Scientist: The target is a response regulatory domain-containing protein from Cytophagales: MPSISCTLLVDDDDTTNYLNQRLLQRMAVTDTVLVAGNGQEALDLLHTHCEQPTSPTCPTLILLDMKMPRMNGFEFLRAYAQRPPLQNPAVVIIMLTTSLNAQDVSRMQDLPIAGFLTKPLTREKMENILHEHFTAPS

The starting nanobody, numbered sequentially along its chain, is: QLQLVESGGGLVQAGGSLRLSCTASGSTFWMGWFRQGPGKEREFVAVIFNLENSIYYVDSVKGRFTISRDNAKNTLYLQMNSLKSEDTAVYYCAAKARVDGGNGLYWGKGTRVTVSS

Co-folded model of the target and the binder:
């Protein structure tokens, strides 16, 4: 059984979404991959798949691009946070960025973010996510 | 319910040093320090993320403060050197953690740091 029931990829770059889907498929770490090209599309998918937050297709991992047109990753997260009935209580949200500064980090205190990673997503980075967030603690 | 217990605050002369500690009662996604100076809003100081042990500082403390963590003890440290009067604040430990029913943001009670001229 894969460690992750459902992963949501949110990025406005179609090539990035495609490459990340292929990586996840090759690693066989998630049962389902959902893909959104923008923040509104991501909210629509969450609405559809998380009517019951325990659904196996309600994401437990969200990989979210920080910089997107019109609605950046932080703005998406604020909208998402206003909808607790649709959220998987175990969700792990990782922001993907080309760079990170202290102002971006300071905003995280109000947001449900588990961590940040630099782009691109790699097998090694995905293995670190699994180890840290999807392996039973001992 | 994650508990965070800070210690190490006190009165120190400008140019001096203090070391803050924060012990968490369980595992966290990240731990960090925030501070609130007199008449100011709470501001971010430093954070360490479990994922890849990424460390970030606010610019005003970079080079003077060092954040570190002892994972075996679930304890976060802030070594504060070359303290300035502007560093006077209540320092709060904060953490994000998984608990029953989801994720939570947790705060300690704070520890006061006073830097005198």
């Amino acid at each position: 059984m894969p460690s992750i029931s459902c992963t949501l990829l949110v990025d406005d770059d179609d090539t990035t979404n495609y490459l990340n889907q292929r990586l996840l498929q090759r690693m066989a770490v998630t049962d389902t991959v959902l893909v959104a090209g923008n923040g509104q599309e991501a909210l629509d998918l969450l609405h559809t798949h998380c009517e019951q937050p325990t659904s196996p297709t309600c994401p437990t991992l969200i990989l979210l691009d920080m910089k997107m047109p019109r609605m950046n990753g932080f703005e998406f997260l604020r909208a998402y946070a206003q909808r607790p009935p649709l959220q998987n209580p175990a969700v792990v949200i990782i922001m993907l960025t080309t760079s990170l500064n202290a102002q971006d980090v300071s905003r995280m205190q109000d947001l449900p973010i588990a961590g940040f990673l630099t782009k691109p997503l790699t097998r090694e980075k995905m293995e670190n996510i699994l180890h840290e967030h999807f392996t039973a603690p001992s | 319910q994650l508990q965070l217990v800070e210690s190490g605050g006190g009165l120190v002369q400008a140019g001096g040093s203090l070391r803050l500690s924060c012990t968490a009662s369980g595992s966290t996604f990240w731990m960090g320090w925030f501070r609130q100076g007199p008449g100011k809003e709470r501001e971010f100081v430093a954070v360490i993320f479990n994922l890849e042990n990424s460390i970030y500082y606010v610019d005003s403390v970079k080079g003077r403060f060092t954040i570190s963590r002892d994972n075996a003890k679930n304890t976060l440290y802030l070594q504060m050197n070359s303290l300035k009067s502007e560093d006077t604040a209540v320092y709060y430990c904060a953490a994000k953690a998984r608990v029953d029913g989801g994720n939570g943001l947790y705060w300690g009670k704070g520890t006061r740091v006073t830097v005198s001229s």

Colleague: All structures and binding effects here are computed, not measured.

Scientist: What happens when the binder changes phenylalanine 49 to arginine and arginine 98 to phenylalanine?

Colleague: Predicted binding is greatly reduced. Phe49 lies against the target's Met108, Gly115 and Phe116, while Arg98 hydrogen-bonds to the backbone of target Ala90. The variant has no reliable pose, but a charge probably suits that nonpolar patch poorly.

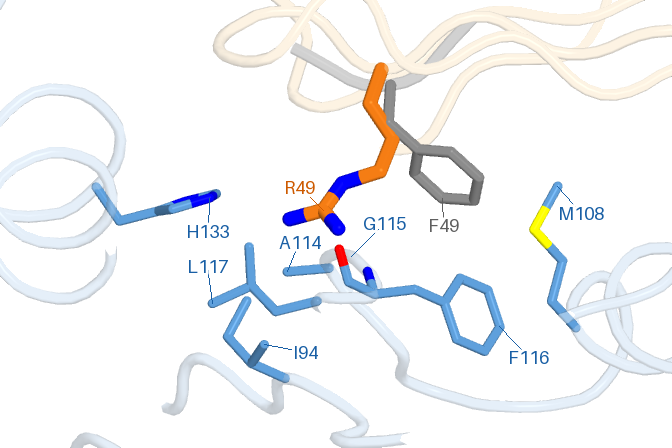
Phenylalanine 49 to arginine is overlaid on the earlier pose, with the old side chain gray, the new one orange, and target residues, including Met108 and Phe116, blue. Here and below, any dashes link polar atoms that lie close in one sampled model; the text follows the consensus of the predictions, so the two can differ.

Scientist: And tryptophan 30 to valine with lysine 96 to isoleucine?

Colleague: That is expected to hurt. Trp30 rests on target Met108, and Lys96 hydrogen-bonds to the backbone of target Leu111. The new contacts are uncertain, though valine has less reach and isoleucine's side chain cannot donate that bond.

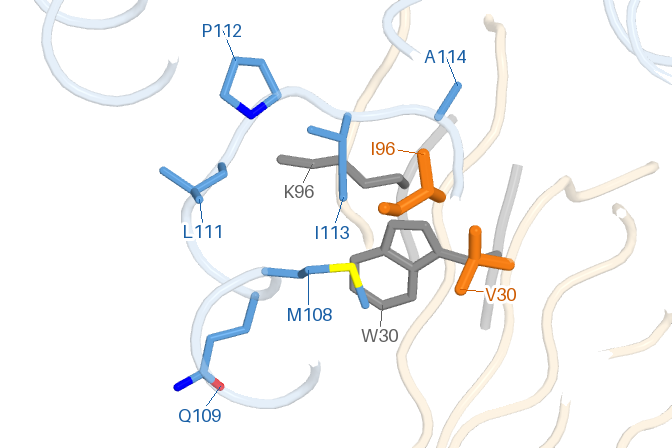
Tryptophan 30 to valine and lysine 96 to isoleucine appear with target Met108 and Leu111.

Scientist: What about phenylalanine 49 to tyrosine and arginine 98 to glutamine?

Colleague: This round is computed to be strongly unfavorable, with no dependable pose. Tyrosine keeps the ring, but its hydroxyl may be hard to bury near target Gly115. Changing Arg98 could also contribute.

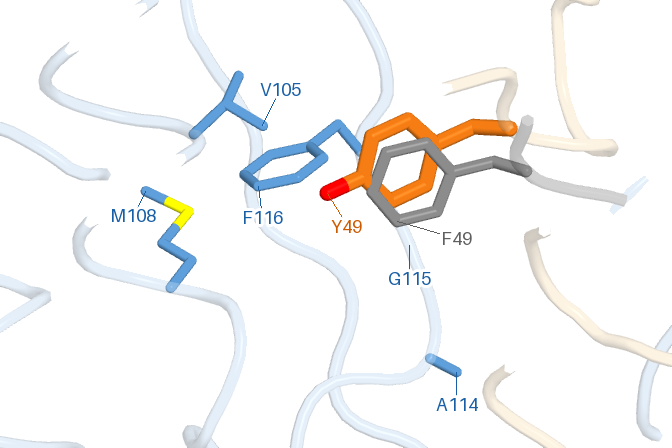
Phenylalanine 49 to tyrosine is shown beside target Met108, Gly115 and Phe116.

Scientist: How do leucine 51 to threonine and glutamate 52 to aspartate fare?

Colleague: They are expected to reduce affinity sharply. Leu51 nestles between the target's strand residues Ile94 and Leu117 and helix residues Asn128, Ile129 and Glu132. Binder Glu52 also touches Leu117. The variant cannot be placed reliably, but shorter side chains plausibly leave this space underfilled.

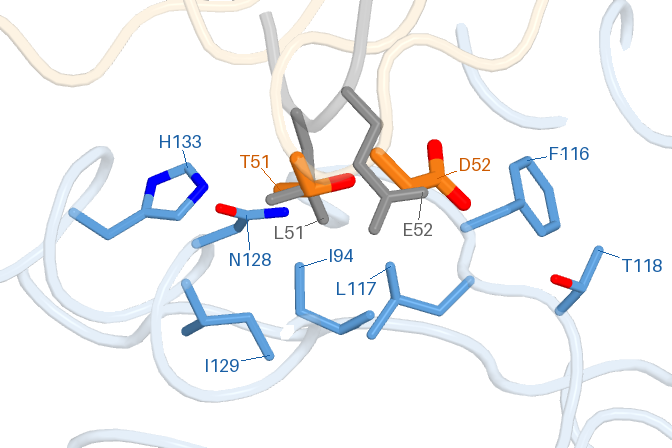
Leucine 51 to threonine and glutamate 52 to aspartate appear with target Ile94, Leu117 and Ile129.

Scientist: Next, asparagine 53 to glycine and leucine 105 to lysine?

Colleague: Predicted binding falls steeply. Asn53 has no lasting target contact, Leu105 only grazes target Gln109, and the new pose is uncertain, so the contacts don't explain this.

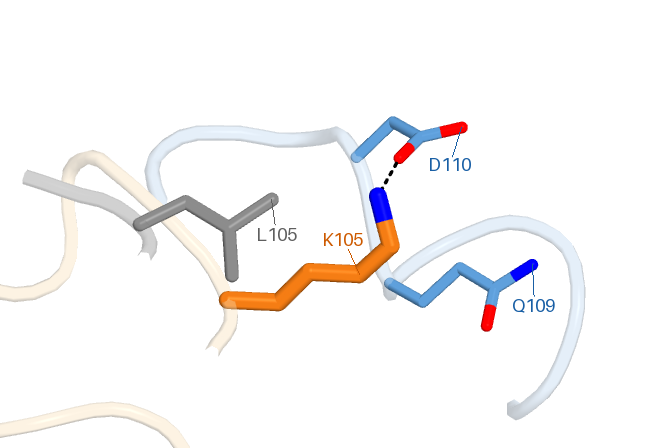
Leucine 105 to lysine is drawn with target Gln109 and Asp110.

Scientist: What of asparagine 50 to tryptophan with glycine 102 to arginine?

Colleague: The pair is computed to be unfavorable, so the start remains the reference. Asn50 hydrogen-bonds to target Glu132, while Gly102 brushes target Pro89. A bulky ring may disrupt that bond, although no trustworthy pose confirms it.

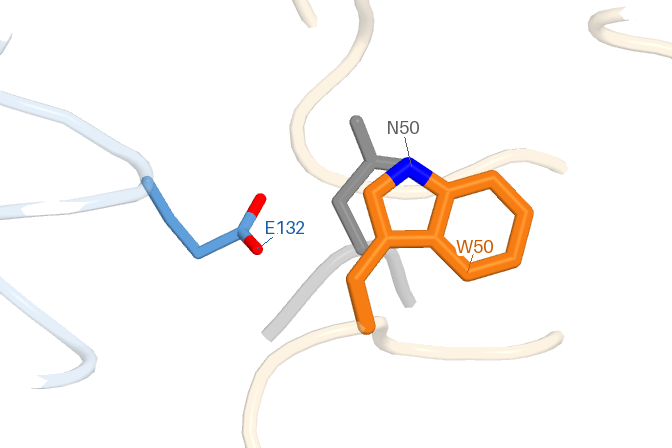
Asparagine 50 to tryptophan is shown with target Glu132.

Scientist: And arginine 98 to methionine with glycine 102 to arginine?

Colleague: Predicted binding is greatly improved, and both mutations enter the reference. Met98 trades a backbone hydrogen bond for packing against target Ala90, and Arg102 lies on target Pro89. Binder Asn103 gains backbone bonds to that loop and Trp30 reaches target Ala114, although Lys96 loses its bond and Val47 leaves target Val105. A closer fit to the loop may explain the gain, but neither mutation is isolated.

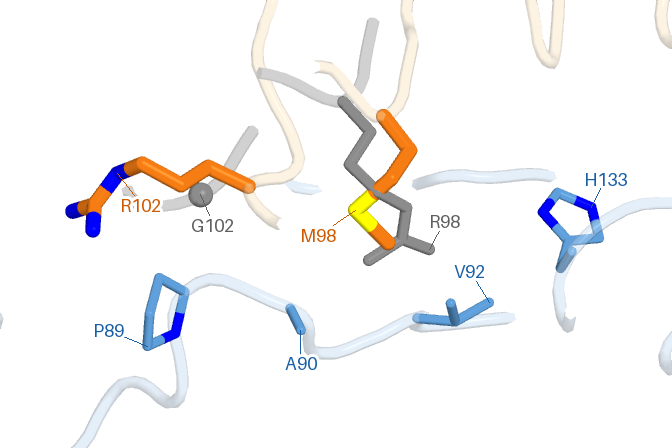
Arginine 98 to methionine and glycine 102 to arginine appear beside target Pro89 and Ala90.

Scientist: What follows from tryptophan 30 to lysine and glycine 101 to isoleucine?

Colleague: They are expected to hurt badly, and the pose is unresolved. In the reference, Trp30 covers the target's Met108 and Ala114 and hydrogen-bonds to its Ile113 backbone, a combination lysine probably cannot match. Gly101 skims target Pro89 and Ala90, where isoleucine might crowd the loop.

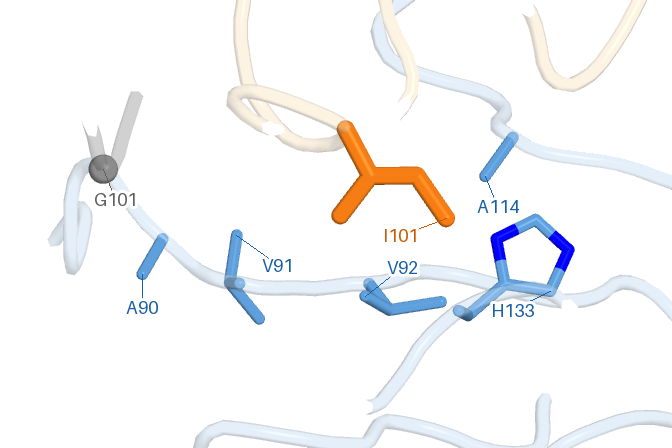
Glycine 101 to isoleucine is overlaid on the earlier pose near target Ala90, Val91 and Val92.

Scientist: How about phenylalanine 29 to glycine and asparagine 103 to serine?

Colleague: Predicted binding is much reduced. Phe29 leans on target Glu132 and His133, and Asn103 bonds to the target backbone from Pro89 to Val91. Without a credible new pose, I can only infer that glycine removes packing and serine reaches the loop less well.

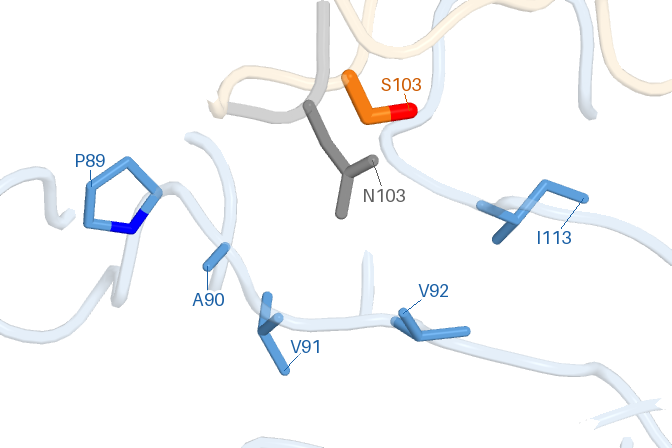
Asparagine 103 to serine is shown with target Pro89, Ala90 and Val91.

Scientist: Then serine 54 to glutamine with lysine 96 to arginine?

Colleague: These are expected to enhance affinity, and both carry forward. Ser54 has no stable partner, whereas Gln54 hydrogen-bonds to the backbone of target Phe116. Where Lys96 only skirts the target, Arg96 bonds to its Leu111 backbone and packs against its Pro112. The longer side chains seem to bring hydrogen-bonding groups within reach. Binder Phe29 also gains contact with target Val92 and Ala114.

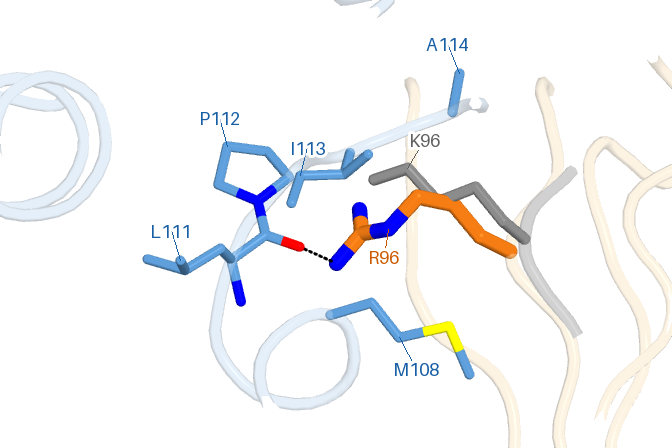
Lysine 96 to arginine appears beside target Leu111 and Pro112.

Scientist: What do leucine 51 to asparagine and methionine 98 to arginine do?

Colleague: They are computed to be highly unfavorable, with no settled pose. Asparagine would put a polar amide where Leu51 meets target Ile94, Leu117 and Ile129, which is probably costly. Met98's packing on target Ala90 may go too.

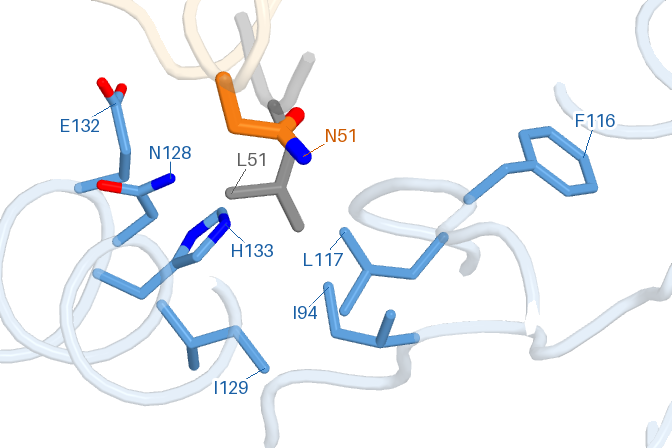
Leucine 51 to asparagine is drawn among target Ile94, Leu117 and Ile129.

Scientist: And phenylalanine 29 to leucine with arginine 96 to threonine?

Colleague: That round is expected to reduce affinity greatly. Leu29 keeps target His133 but loses Val92 and Ala114. Thr96 gives up target Leu111 and Pro112 and scarcely reaches Ile113 and Ala114, suggesting it is too small for this loop.

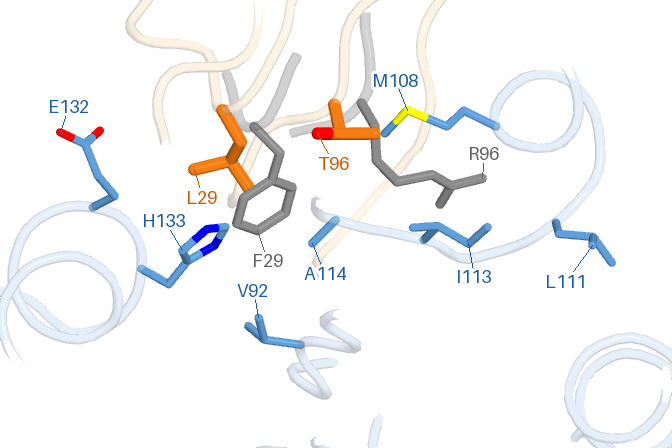
Phenylalanine 29 to leucine and arginine 96 to threonine appear with target Val92, Leu111, Ala114 and His133.

Scientist: What about phenylalanine 29 to asparagine with arginine 96 to phenylalanine?

Colleague: This pair is expected to help, and joins the reference. Asn29 also loses target Val92 and Ala114, but keeps His133 and hydrogen-bonds to Glu132. Phe96 replaces the bond to target Leu111 with packing across Pro112, Ile113 and Ala114, so a broad ring apparently suits that loop. Binder Arg42, Phe44 and Asn50 gain contacts too, but they do so in the previous round as well, so those cannot explain the difference.

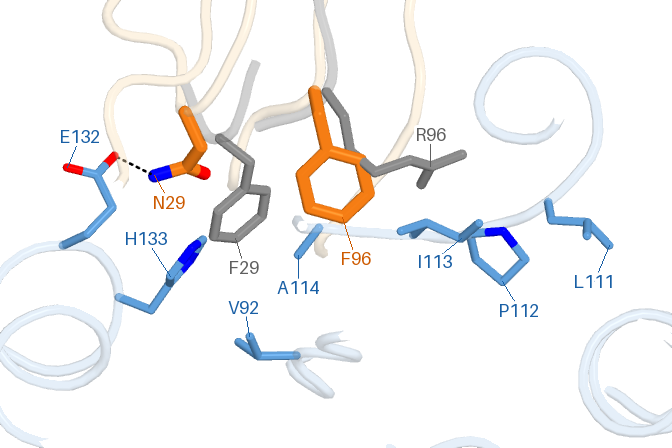
Phenylalanine 29 to asparagine and arginine 96 to phenylalanine are shown with target Pro112, Ile113, Glu132 and His133.

Scientist: How do methionine 98 to arginine and asparagine 103 to threonine compare?

Colleague: Predicted binding is essentially unchanged, so the reference stays. Arg98 swaps packing for hydrogen bonds to the target backbone at Ala90 and His133. Thr103 still bonds to target Pro89 and Val91, and packs against Ala90 instead of bonding to it. Arginine thus looks tolerable here, which points to Asn51 as the likelier problem in their shared round.

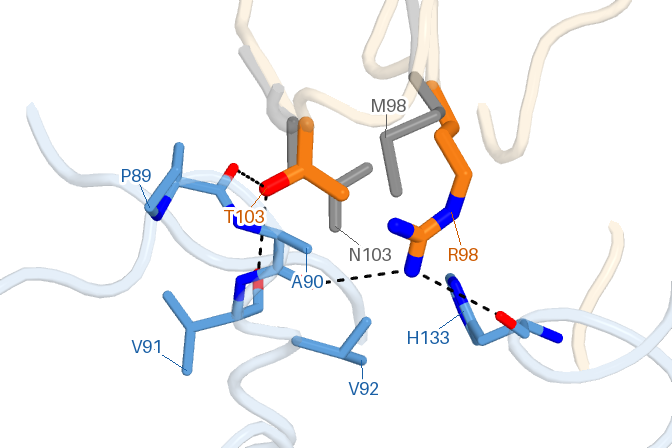
Methionine 98 to arginine and asparagine 103 to threonine appear with target Pro89, Ala90, Val91 and His133.

Scientist: And glutamate 52 to serine with glycine 101 to proline?

Colleague: They are expected to hurt severely, leaving the pose in doubt. Glu52 lies along target Leu117 and hydrogen-bonds to target Asn128, probably beyond serine's reach. Proline may also distort the binder loop beside target Pro89 and Ala90.

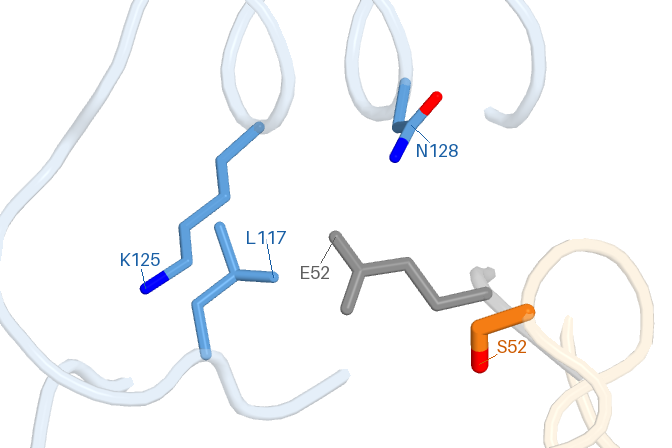
Glutamate 52 to serine is shown near target Leu117, Lys125 and Asn128.

Scientist: Which design ranks highest overall?

Colleague: The one carrying Asn29, Gln54, Phe96, Met98 and Arg102, with a confidently modelled interface and predicted binding far above the start: QLQLVESGGGLVQAGGSLRLSCTASGSTNWMGWFRQGPGKEREFVAVIFNLENQIYYVDSVKGRFTISRDNAKNTLYLQMNSLKSEDTAVYYCAAFAMVDGRNGLYWGKGTRVTVSS

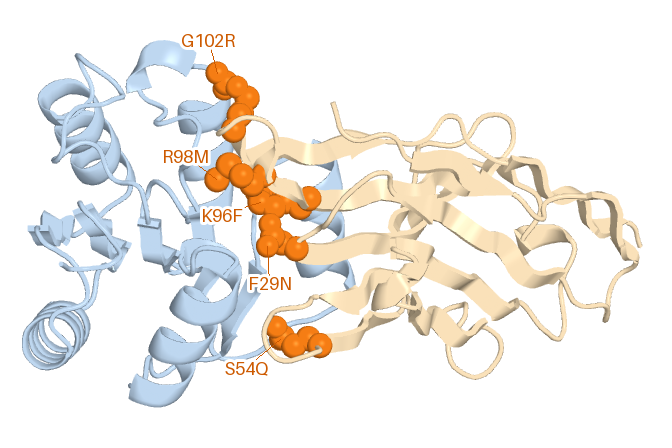
The final complex shows the target in pale blue and the binder in pale orange, with side chains that differ from the start as orange spheres.

Scientist: So what does this target want from a binder?

Colleague: The predictions favor a nonpolar center: Trp30 and Phe49 on target Met108, Leu51 against target Leu117 and Ile129, and Phe44 and Tyr56 around target Val105. They favor a large side chain at binder position 96, such as phenylalanine, and Met98 and Arg102 along the target's Pro89 loop.

Around that center, they favor hydrogen bonds: Asn29 and Asn50 to target Glu132, Glu52 to target Asn128, and Gln54 and asparagine or threonine at 103 to the target backbone.

They argue against added polarity at binder positions 49 and 51, shorter side chains at 30, 52 and 96, bulk at 50, and replacing Gly101. Because the mutations come in pairs, each single-position preference remains an inference.